# Reshaping a minibinder's interface with molybdopterin synthase

The target is a bacterial molybdopterin synthase catalytic subunit: MTSGMGAAVYFSGVVRGSEDAQPISAIEYECFRPMAEHQFHQLFDELERRWPVESVRLVHRIGVVQVNEQSLWVEVVAPHRGEAFVACQWLIDEMKRVVPIWKKPQP

The starting design is an 83-residue minibinder: QAERSAREMVRLFAMFMAQLRAAGKDPLSEQTEEILRTFARDEGYSDEEIDELIAEAEELLSRGEIPYPRYEDDPELEVRWRR

Predicted starting complex, target first:
């Protein structure tokens, strides 16, 4: 057990006002939940194998998210900050590659 | 994590492809294939078996008999893990 003083890293993904150099007002997110949940659990298993993290929590909004609103929130808790940052970045990069969440920009 | 049968895998693939098509996305894009292959490898399938799973799912999709999955209108996807 690796509890005690440690690090918590938080990431907030915020919808920007443009997509592919075009102004937008919002993004509509959809996902295929059965595969999305499975893929996240597989990513968590790999993350634990790579780094001594204590916990991971991730929330992605589904449906219409306005510009300047948060679409993604991630928390990674680990014994030290280096592993918390690295694991958080890895998780976000991998979810964008293999988790079935897609966006539909709204003009 | 239990291994899914080939029949269940084909059904899931076809449902995912149908949902993408309903959203105006290419159900056979390079990204879609990467997602499908990653999922199937995690379930223990070889690349050759995955080729067959994708081909069968494409055929089911072409017949138009896969119901679009209707999941609850949950405004969030939340996942967590802890030691």
């Amino acid at each position: 057990m690796t509890s005690g003083m440690g690090a918590a890293v938080y990431f907030s993904g915020v919808v920007r006002g443009s997509e592919d150099a075009q102004p937008i007002s919002a993004i509509e997110y959809e996902c295929f939940r059965p595969m999305a949940e499975h893929q996240f659990h597989q990513l968590f298993d790999e993350l634990e194998r790579r780094w001594p993290v204590e916990s991971v929590r991730l929330v992605h909004r589904i449906g219409v998210v306005q510009v300047n609103e948060q679409s993604l929130w991630v928390e990674v808790v680990a014994p030290h900050r280096g592993e918390a940052f690295v694991a958080c970045q890895w998780l976000i990069d991998e979810m964008k590659r293999v988790v079935p969440i897609w966006k539909k920009p709204q003009p | 994590q239990a291994e899914r049968s080939a029949r269940e895998m084909v059904r899931l693939f076809a449902m995912f492809m149908a949902q993408l098509r309903a959203a105006g996305k290419d159900p056979l894009s390079e990204q879609t294939e990467e997602i499908l292959r990653t999922f199937a490898r995690d379930e223990g399938y070889s690349d050759e078996e995955i080729d067959e799973l994708i081909a069968e799912a494409e055929e089911l999709l072409s017949r138009g008999e896969i119901p679009y999955p209707r999941y609850e209108d949950d405004p969030e996807l939340e996942v967590r893990w802890r030691r």

The binder's first two helices cover a largely hydrophobic patch formed by target F32, M35, V98, P100 and W102. Its C-terminal strand pairs with the target strand running from E54 to R61 and rests side chains against target F40, F44 and E48 on a neighbouring helix.

All structures and effects here come from comparing computed predictions, not from measurement. Each mutant is built on and judged against the template, the best design so far. Swaps are always in the binder.

## The helical face and its surroundings

F16W enlarges a first-helix residue that sits among target F32, M35, P100 and W102. Predicted affinity after this swap is reduced. The tryptophan keeps target M35 and P100, reaches Q39 and hydrogen-bonds to the V98 backbone, but leaves F32 and W102. The binder shifts, and its M15 and Q19 lose contacts, suggesting that the larger ring does not fit the original arrangement.

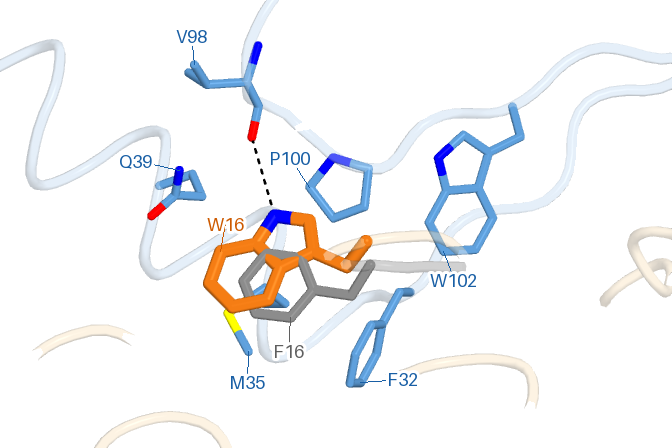
F16W near target F32, M35, P100 and W102, with the old side chain gray, the new one orange and target residues blue. These views use one predicted model apiece and draw its polar contacts as dashes; the text follows the consensus of the predictions, so the two can differ.

I35R+D42N+E43R+L77M alters the second helix and the strand. Binder I35 lies on target V98 and P100, D42 meets target Q42, E43 grazes target H38, and L77 contacts target E37, F40 and I62. The model says this set weakens the interface. No reliable bound arrangement emerges. Placing arginine against a hydrophobic surface at position 35 is a plausible cause, though no swap is isolated.

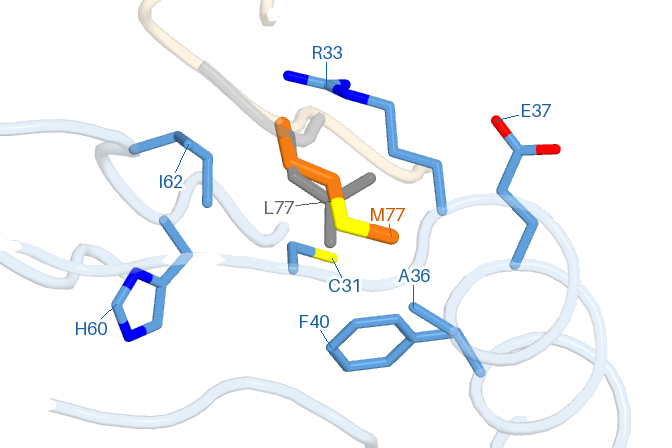
L77M among target E37, F40, H60 and I62.

E34R+L36S replaces two second-helix residues: a glutamate salt-bridged to target R97 and a leucine resting on target M35. The binder is then predicted to hold on more loosely than the template does. The arginine finds no lasting partner, the serine hardly reaches target M35, and binder M15 and Q19 lose contacts. Both the charge reversal and the lost hydrophobic bulk may contribute.

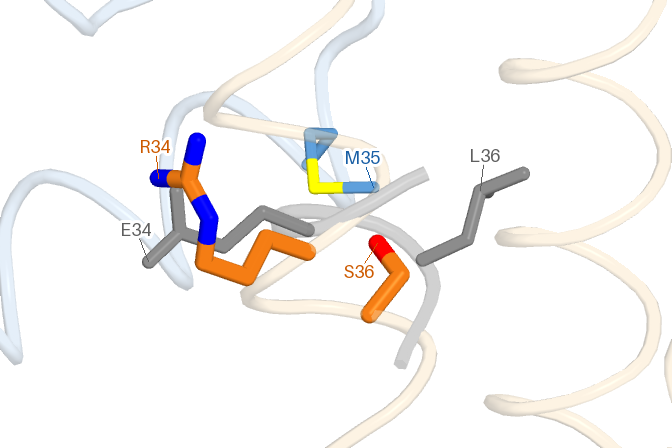
E34R+L36S, with target M35.

L20A+L77I shortens a first-helix leucine lying on target W102 and reshapes the strand leucine beside target E37, F40 and I62. Computed affinity is compromised. The alanine only brushes target W102, while the isoleucine trades target E37 for C31. Some contacts form elsewhere, but binder Q19 and K25 lose their hydrogen bonds to the target backbone, which may explain part of the cost.

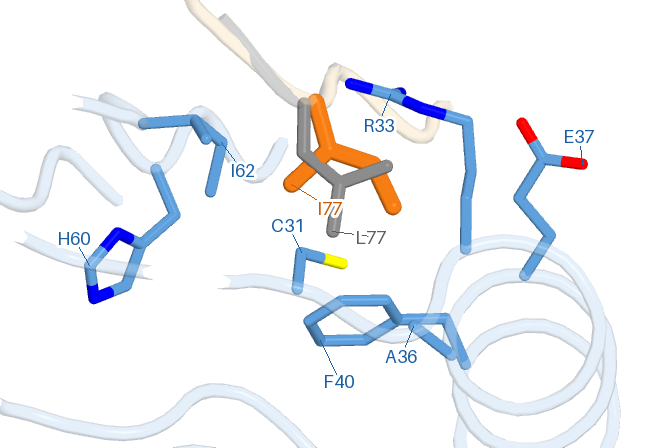
L77I beside target C31, E37, F40 and I62.

Q1N changes the binder's N-terminal residue, which has no stable target contact. With it installed, the design is expected to be a roughly equivalent binder. The asparagine finds no partner either, as suits a position outside the interface. The starting design remains the template.

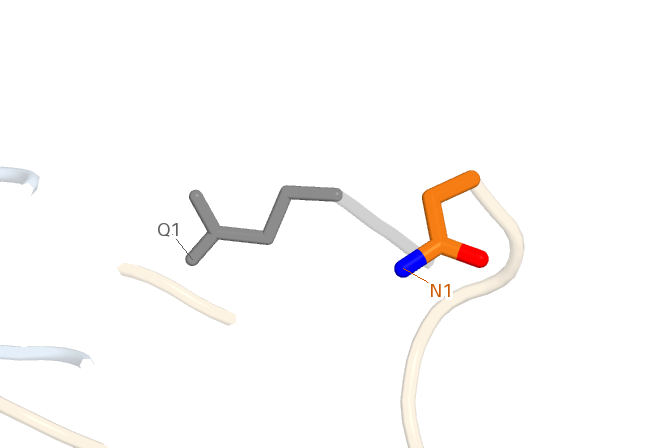
Q1N, with no target residue near enough to draw.

## Aromatic contacts of the helices and strand

F16N+E78D removes the ring lodged among target F32, M35, P100 and W102 and shortens a strand glutamate touching target V59. Judged against the template, this mutant's modelled hold is looser. It cannot be placed on the target with confidence. A small polar amide probably substitutes poorly for phenylalanine here, although E78D may share the blame.

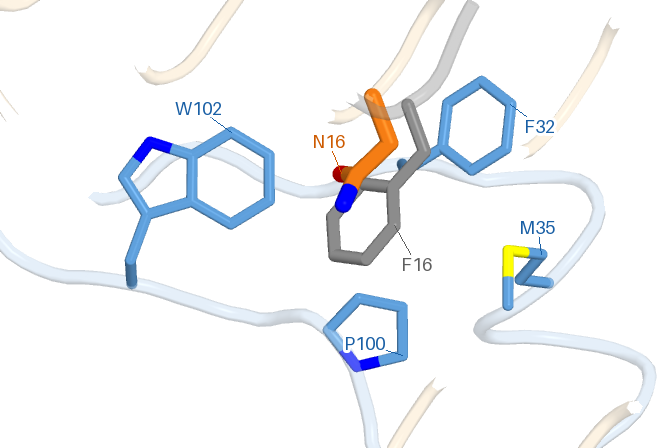
F16N overlaid on the earlier pose, among target F32, M35, P100 and W102.

D42N+W81R neutralizes the helix residue next to target Q42 and replaces a strand tryptophan spread across target F44, E48, V53, E54 and S55. Predicted affinity improves, and both swaps enter the template. The asparagine still meets target Q42, and binder E43 gains a hydrogen bond to target H38. The arginine keeps contact with target F44, forms salt bridges with D45 and E48, and hydrogen-bonds to the H41 backbone. Its long stem and positive tip seem well matched to an aromatic surface edged with acids, but the gain belongs to the pair.

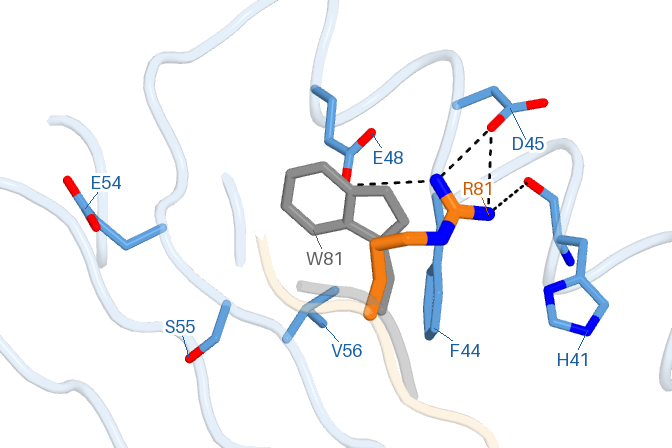
W81R beside target H41, F44, D45 and E48.

L20N+K25N changes two residues that cover target W102; the lysine, in a loop, also hydrogen-bonds to the target K103 backbone. According to the model, the pair greatly weakens the interface. No dependable complex is found. The short, polar asparagines probably cannot supply the hydrocarbon surface that leucine and the lysine stem offer the target's tryptophan.

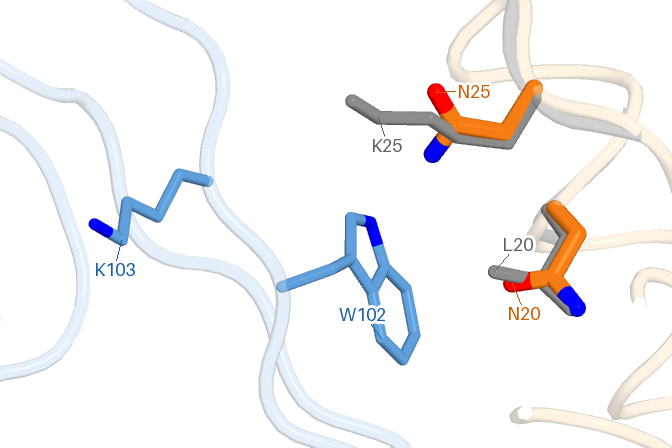
L20N+K25N overlaid on the earlier pose, beside target W102 and K103.

F16M+L20K exchanges the phenylalanine on target F32, M35, P100 and W102, along with the leucine on that same tryptophan. The binder's predicted grip is looser than the template's. The methionine retains only target F32 and W102, and the lysine makes no consistent contact. Binder M9 picks up target P34, M35 and H38, but this apparently cannot offset thinner packing at the centre of the patch.

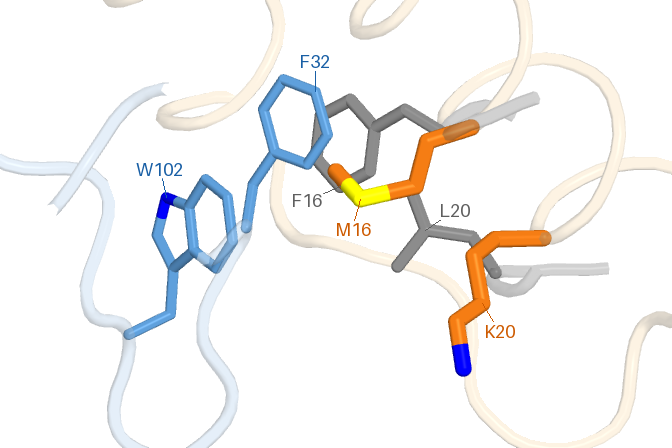
F16M+L20K near target F32 and W102.

## The polar rim and the paired strand

In Q19A+E34A+N42D+L77I, the outgoing glutamine bonds to the target C31 backbone and touches W102, and the glutamate pairs with target R97. The asparagine meets target Q42, and the leucine contacts target E37, F40, I62 and I101. Predicted affinity falls into the compromised class. Alanine 19 keeps only target W102, alanine 34 loses its partner, and aspartate 42 stays on target Q42. The isoleucine again trades target E37 for C31, and binder E43 loses its bond to target H38. The missing polar links offer a likely explanation.

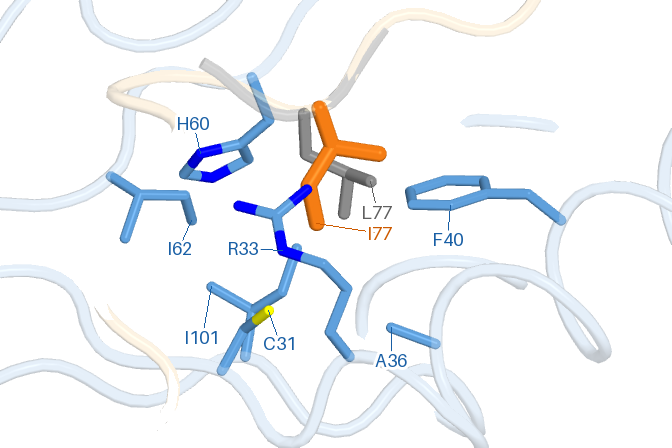
L77I among target C31, F40, I62 and I101.

L12F+L20V+Y71Q+E76D spans both halves of the site. The leucines lie on target F32 and W102 respectively, the loop tyrosine has no stable contact in this template, and the glutamate touches target V59 while its backbone bonds to target R33. With these installed, the design is expected to be a far inferior binder. Yet the phenylalanine adds target P34 and M35, the valine keeps target W102, and the aspartate forms a salt bridge with target R61. Binder D74 loses target R33, which binder P75 takes up. These contacts do not readily explain so large a drop.

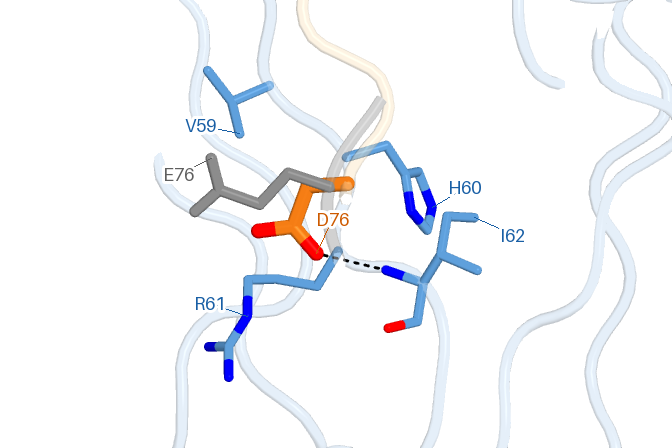
E76D beside target V59, H60, R61 and I62.

E78K+V79F+R81K+R83V rewrites the binder's tail. E78 forms a salt bridge with target R57, V79 lies on target F40 and F44, R81 pairs with target D45 and E48, and R83 makes a backbone bond with target E54. Relative to the template, the computed hold is looser. Backbone pairing survives, lysine 81 keeps the salt bridges, and valine 83 reaches target E48. However, lysine 78 loses target R57, and phenylalanine 79 spreads to target E37 while binder L77 leaves target F40. Charge mismatch and crowding are both plausible causes.

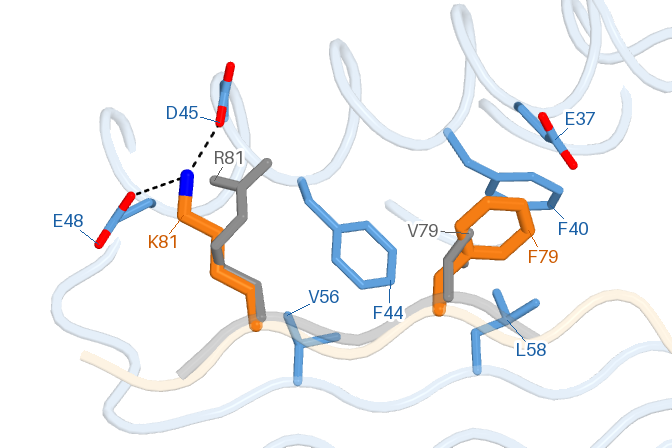
V79F+R81K near target E37, F40, F44, D45 and E48.

## The strand's flanks and the helix edges

E76L replaces the strand glutamate that touches target V59 and bonds through its backbone to target R33. Predicted affinity is essentially unchanged, so the template stays. The leucine preserves both contacts and adds target R61. A backbone bond needs no particular side chain, which may help explain the tolerance in this setting.

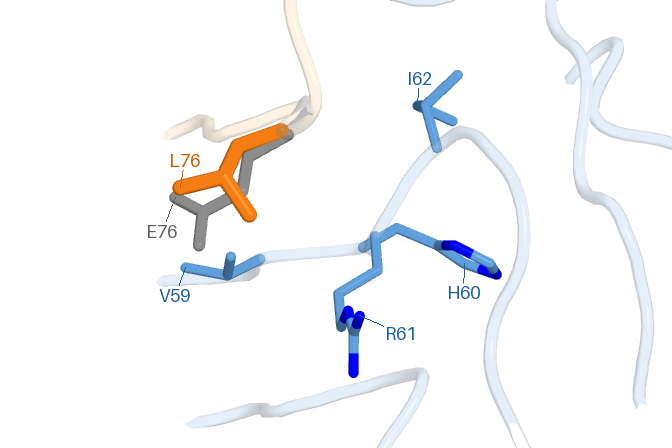
E76L next to target V59, H60, R61 and I62.

A23S adds a hydroxyl to a first-helix residue that only skims target E30, W102 and K104. The model says this strengthens the interface, and the swap joins the template. The serine hydrogen-bonds to target E30. As the only swap, it earns the credit, probably by reaching a polar partner with little added bulk.

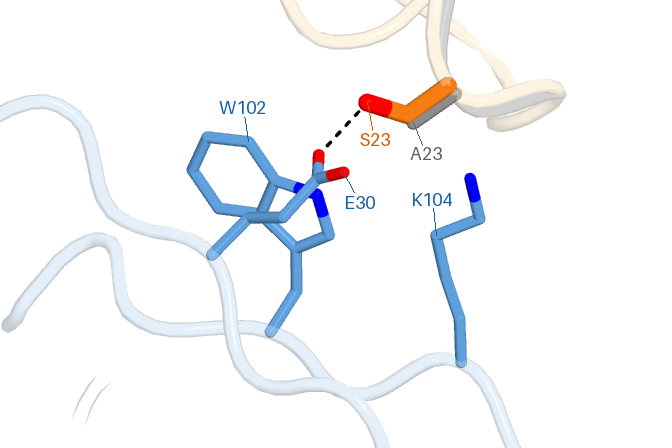
A23S near target E30, W102 and K104.

E76L is now made on the serine-bearing template, where the glutamate still contacts target R33 and V59. The binder is predicted to hold on about as tightly as the template does, and the swap is not kept. The leucine again adds target R61, and binder P69 meets target F32, with no evident benefit.

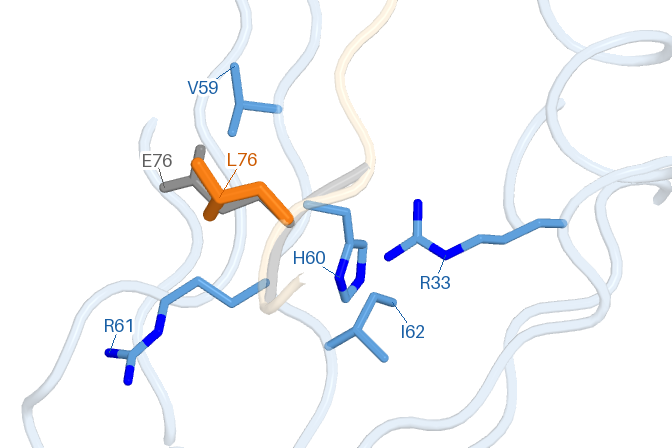
E76L beside target R33, V59 and R61.

T38V+R70D+E72P+R80E changes a helix threonine on target V98, loop residues that graze target E30 and R33 respectively, and a strand arginine close to the similarly charged target R57. Computed affinity ranks as improved, and all four swaps are carried forward. The valine stays on target V98, the loop positions make little contact, and binder V79 regains packing against target L58. Glutamate 80 lies against target R57, though without a salt bridge. Relief of charge repulsion and a more hydrophobic partner for target V98 are reasonable explanations, but neither is tested alone.

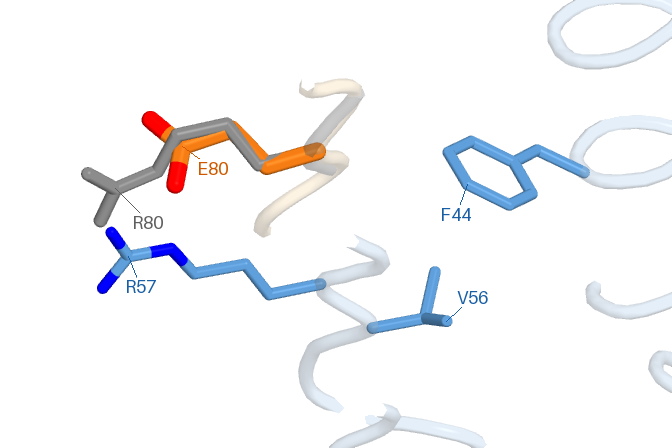
R80E near target F44, V56 and R57.

Q1S+E76L combines a swap at the free N-terminus with replacement of the glutamate contacting target R33 and V59. With both installed, the design is expected to prove a much poorer binder. No trustworthy bound structure results. The earlier contacts do not explain this, since E76L alone is tolerated on previous templates.

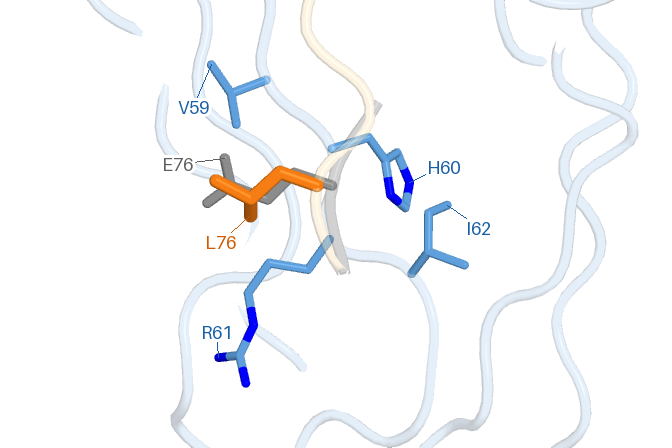
E76L with target V59, H60, R61 and I62.

R63K+E76L pairs the same strand swap, beside target R33 and V59, with a conservative change at a third-helix position lacking stable target contact. Judged against the template, the modelled hold is far looser, and again the binder's placement is uncertain. The shared swap suggests that this template may tolerate leucine 76 poorly, but E76L is not tested alone on it. Neither pair is kept.

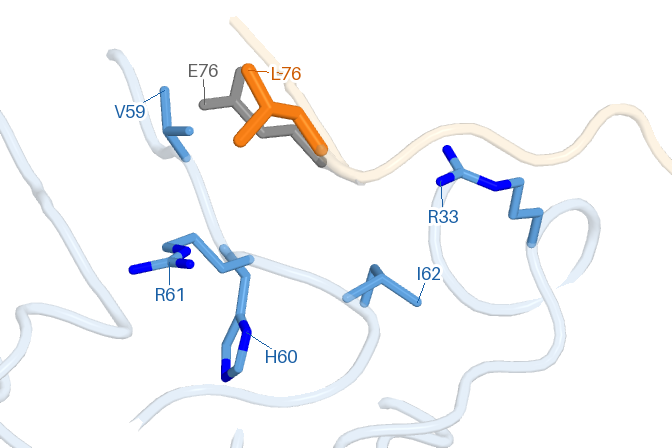
E76L among target R33, V59, R61 and I62.

## The whole interface

The best design carries A23S+T38V+D42N+R70D+E72P+R80E+W81R. It has a confidently modelled interface and is predicted to bind far better than the starting design.

Its sequence is: QAERSAREMVRLFAMFMAQLRASGKDPLSEQTEEILRVFARNEGYSDEEIDELIAEAEELLSRGEIPYPDYPDDPELEVERRR

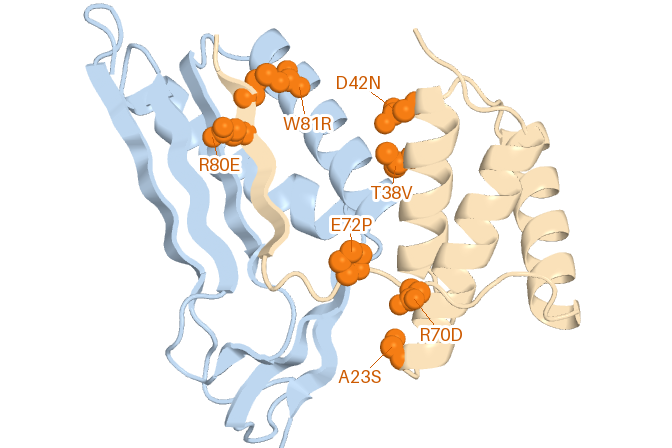
The final complex, with the target pale blue, the binder pale orange and side chains that differ from the start as orange spheres.

On the helical face, the predictions favor close hydrophobic cover: binder F16 in the central patch, L20 and the K25 stem on target W102, I35 and V38 on target V98, and L36 on target M35. Around these, they favor polar partners, with binder Q19 at the target C31 backbone, E34 at target R97, N42 at target Q42 and S23 at target E30. Only the serine's benefit is isolated by a single swap.

Along the strand, the favored design keeps its backbone pairing, with the aliphatic L77 and V79 against target F40. Its charges complement the target's: binder E78 and E80 face target R57, and binder R81 faces target D45 and E48.

The predictions argue against tryptophan at binder position 16 and, from combined swaps, against shrinking the hydrophobic anchors, making them polar or reversing salt-bridged charges. They also favor leaving binder E76 in place, since the contacts added by its replacements never come with a predicted gain in binding.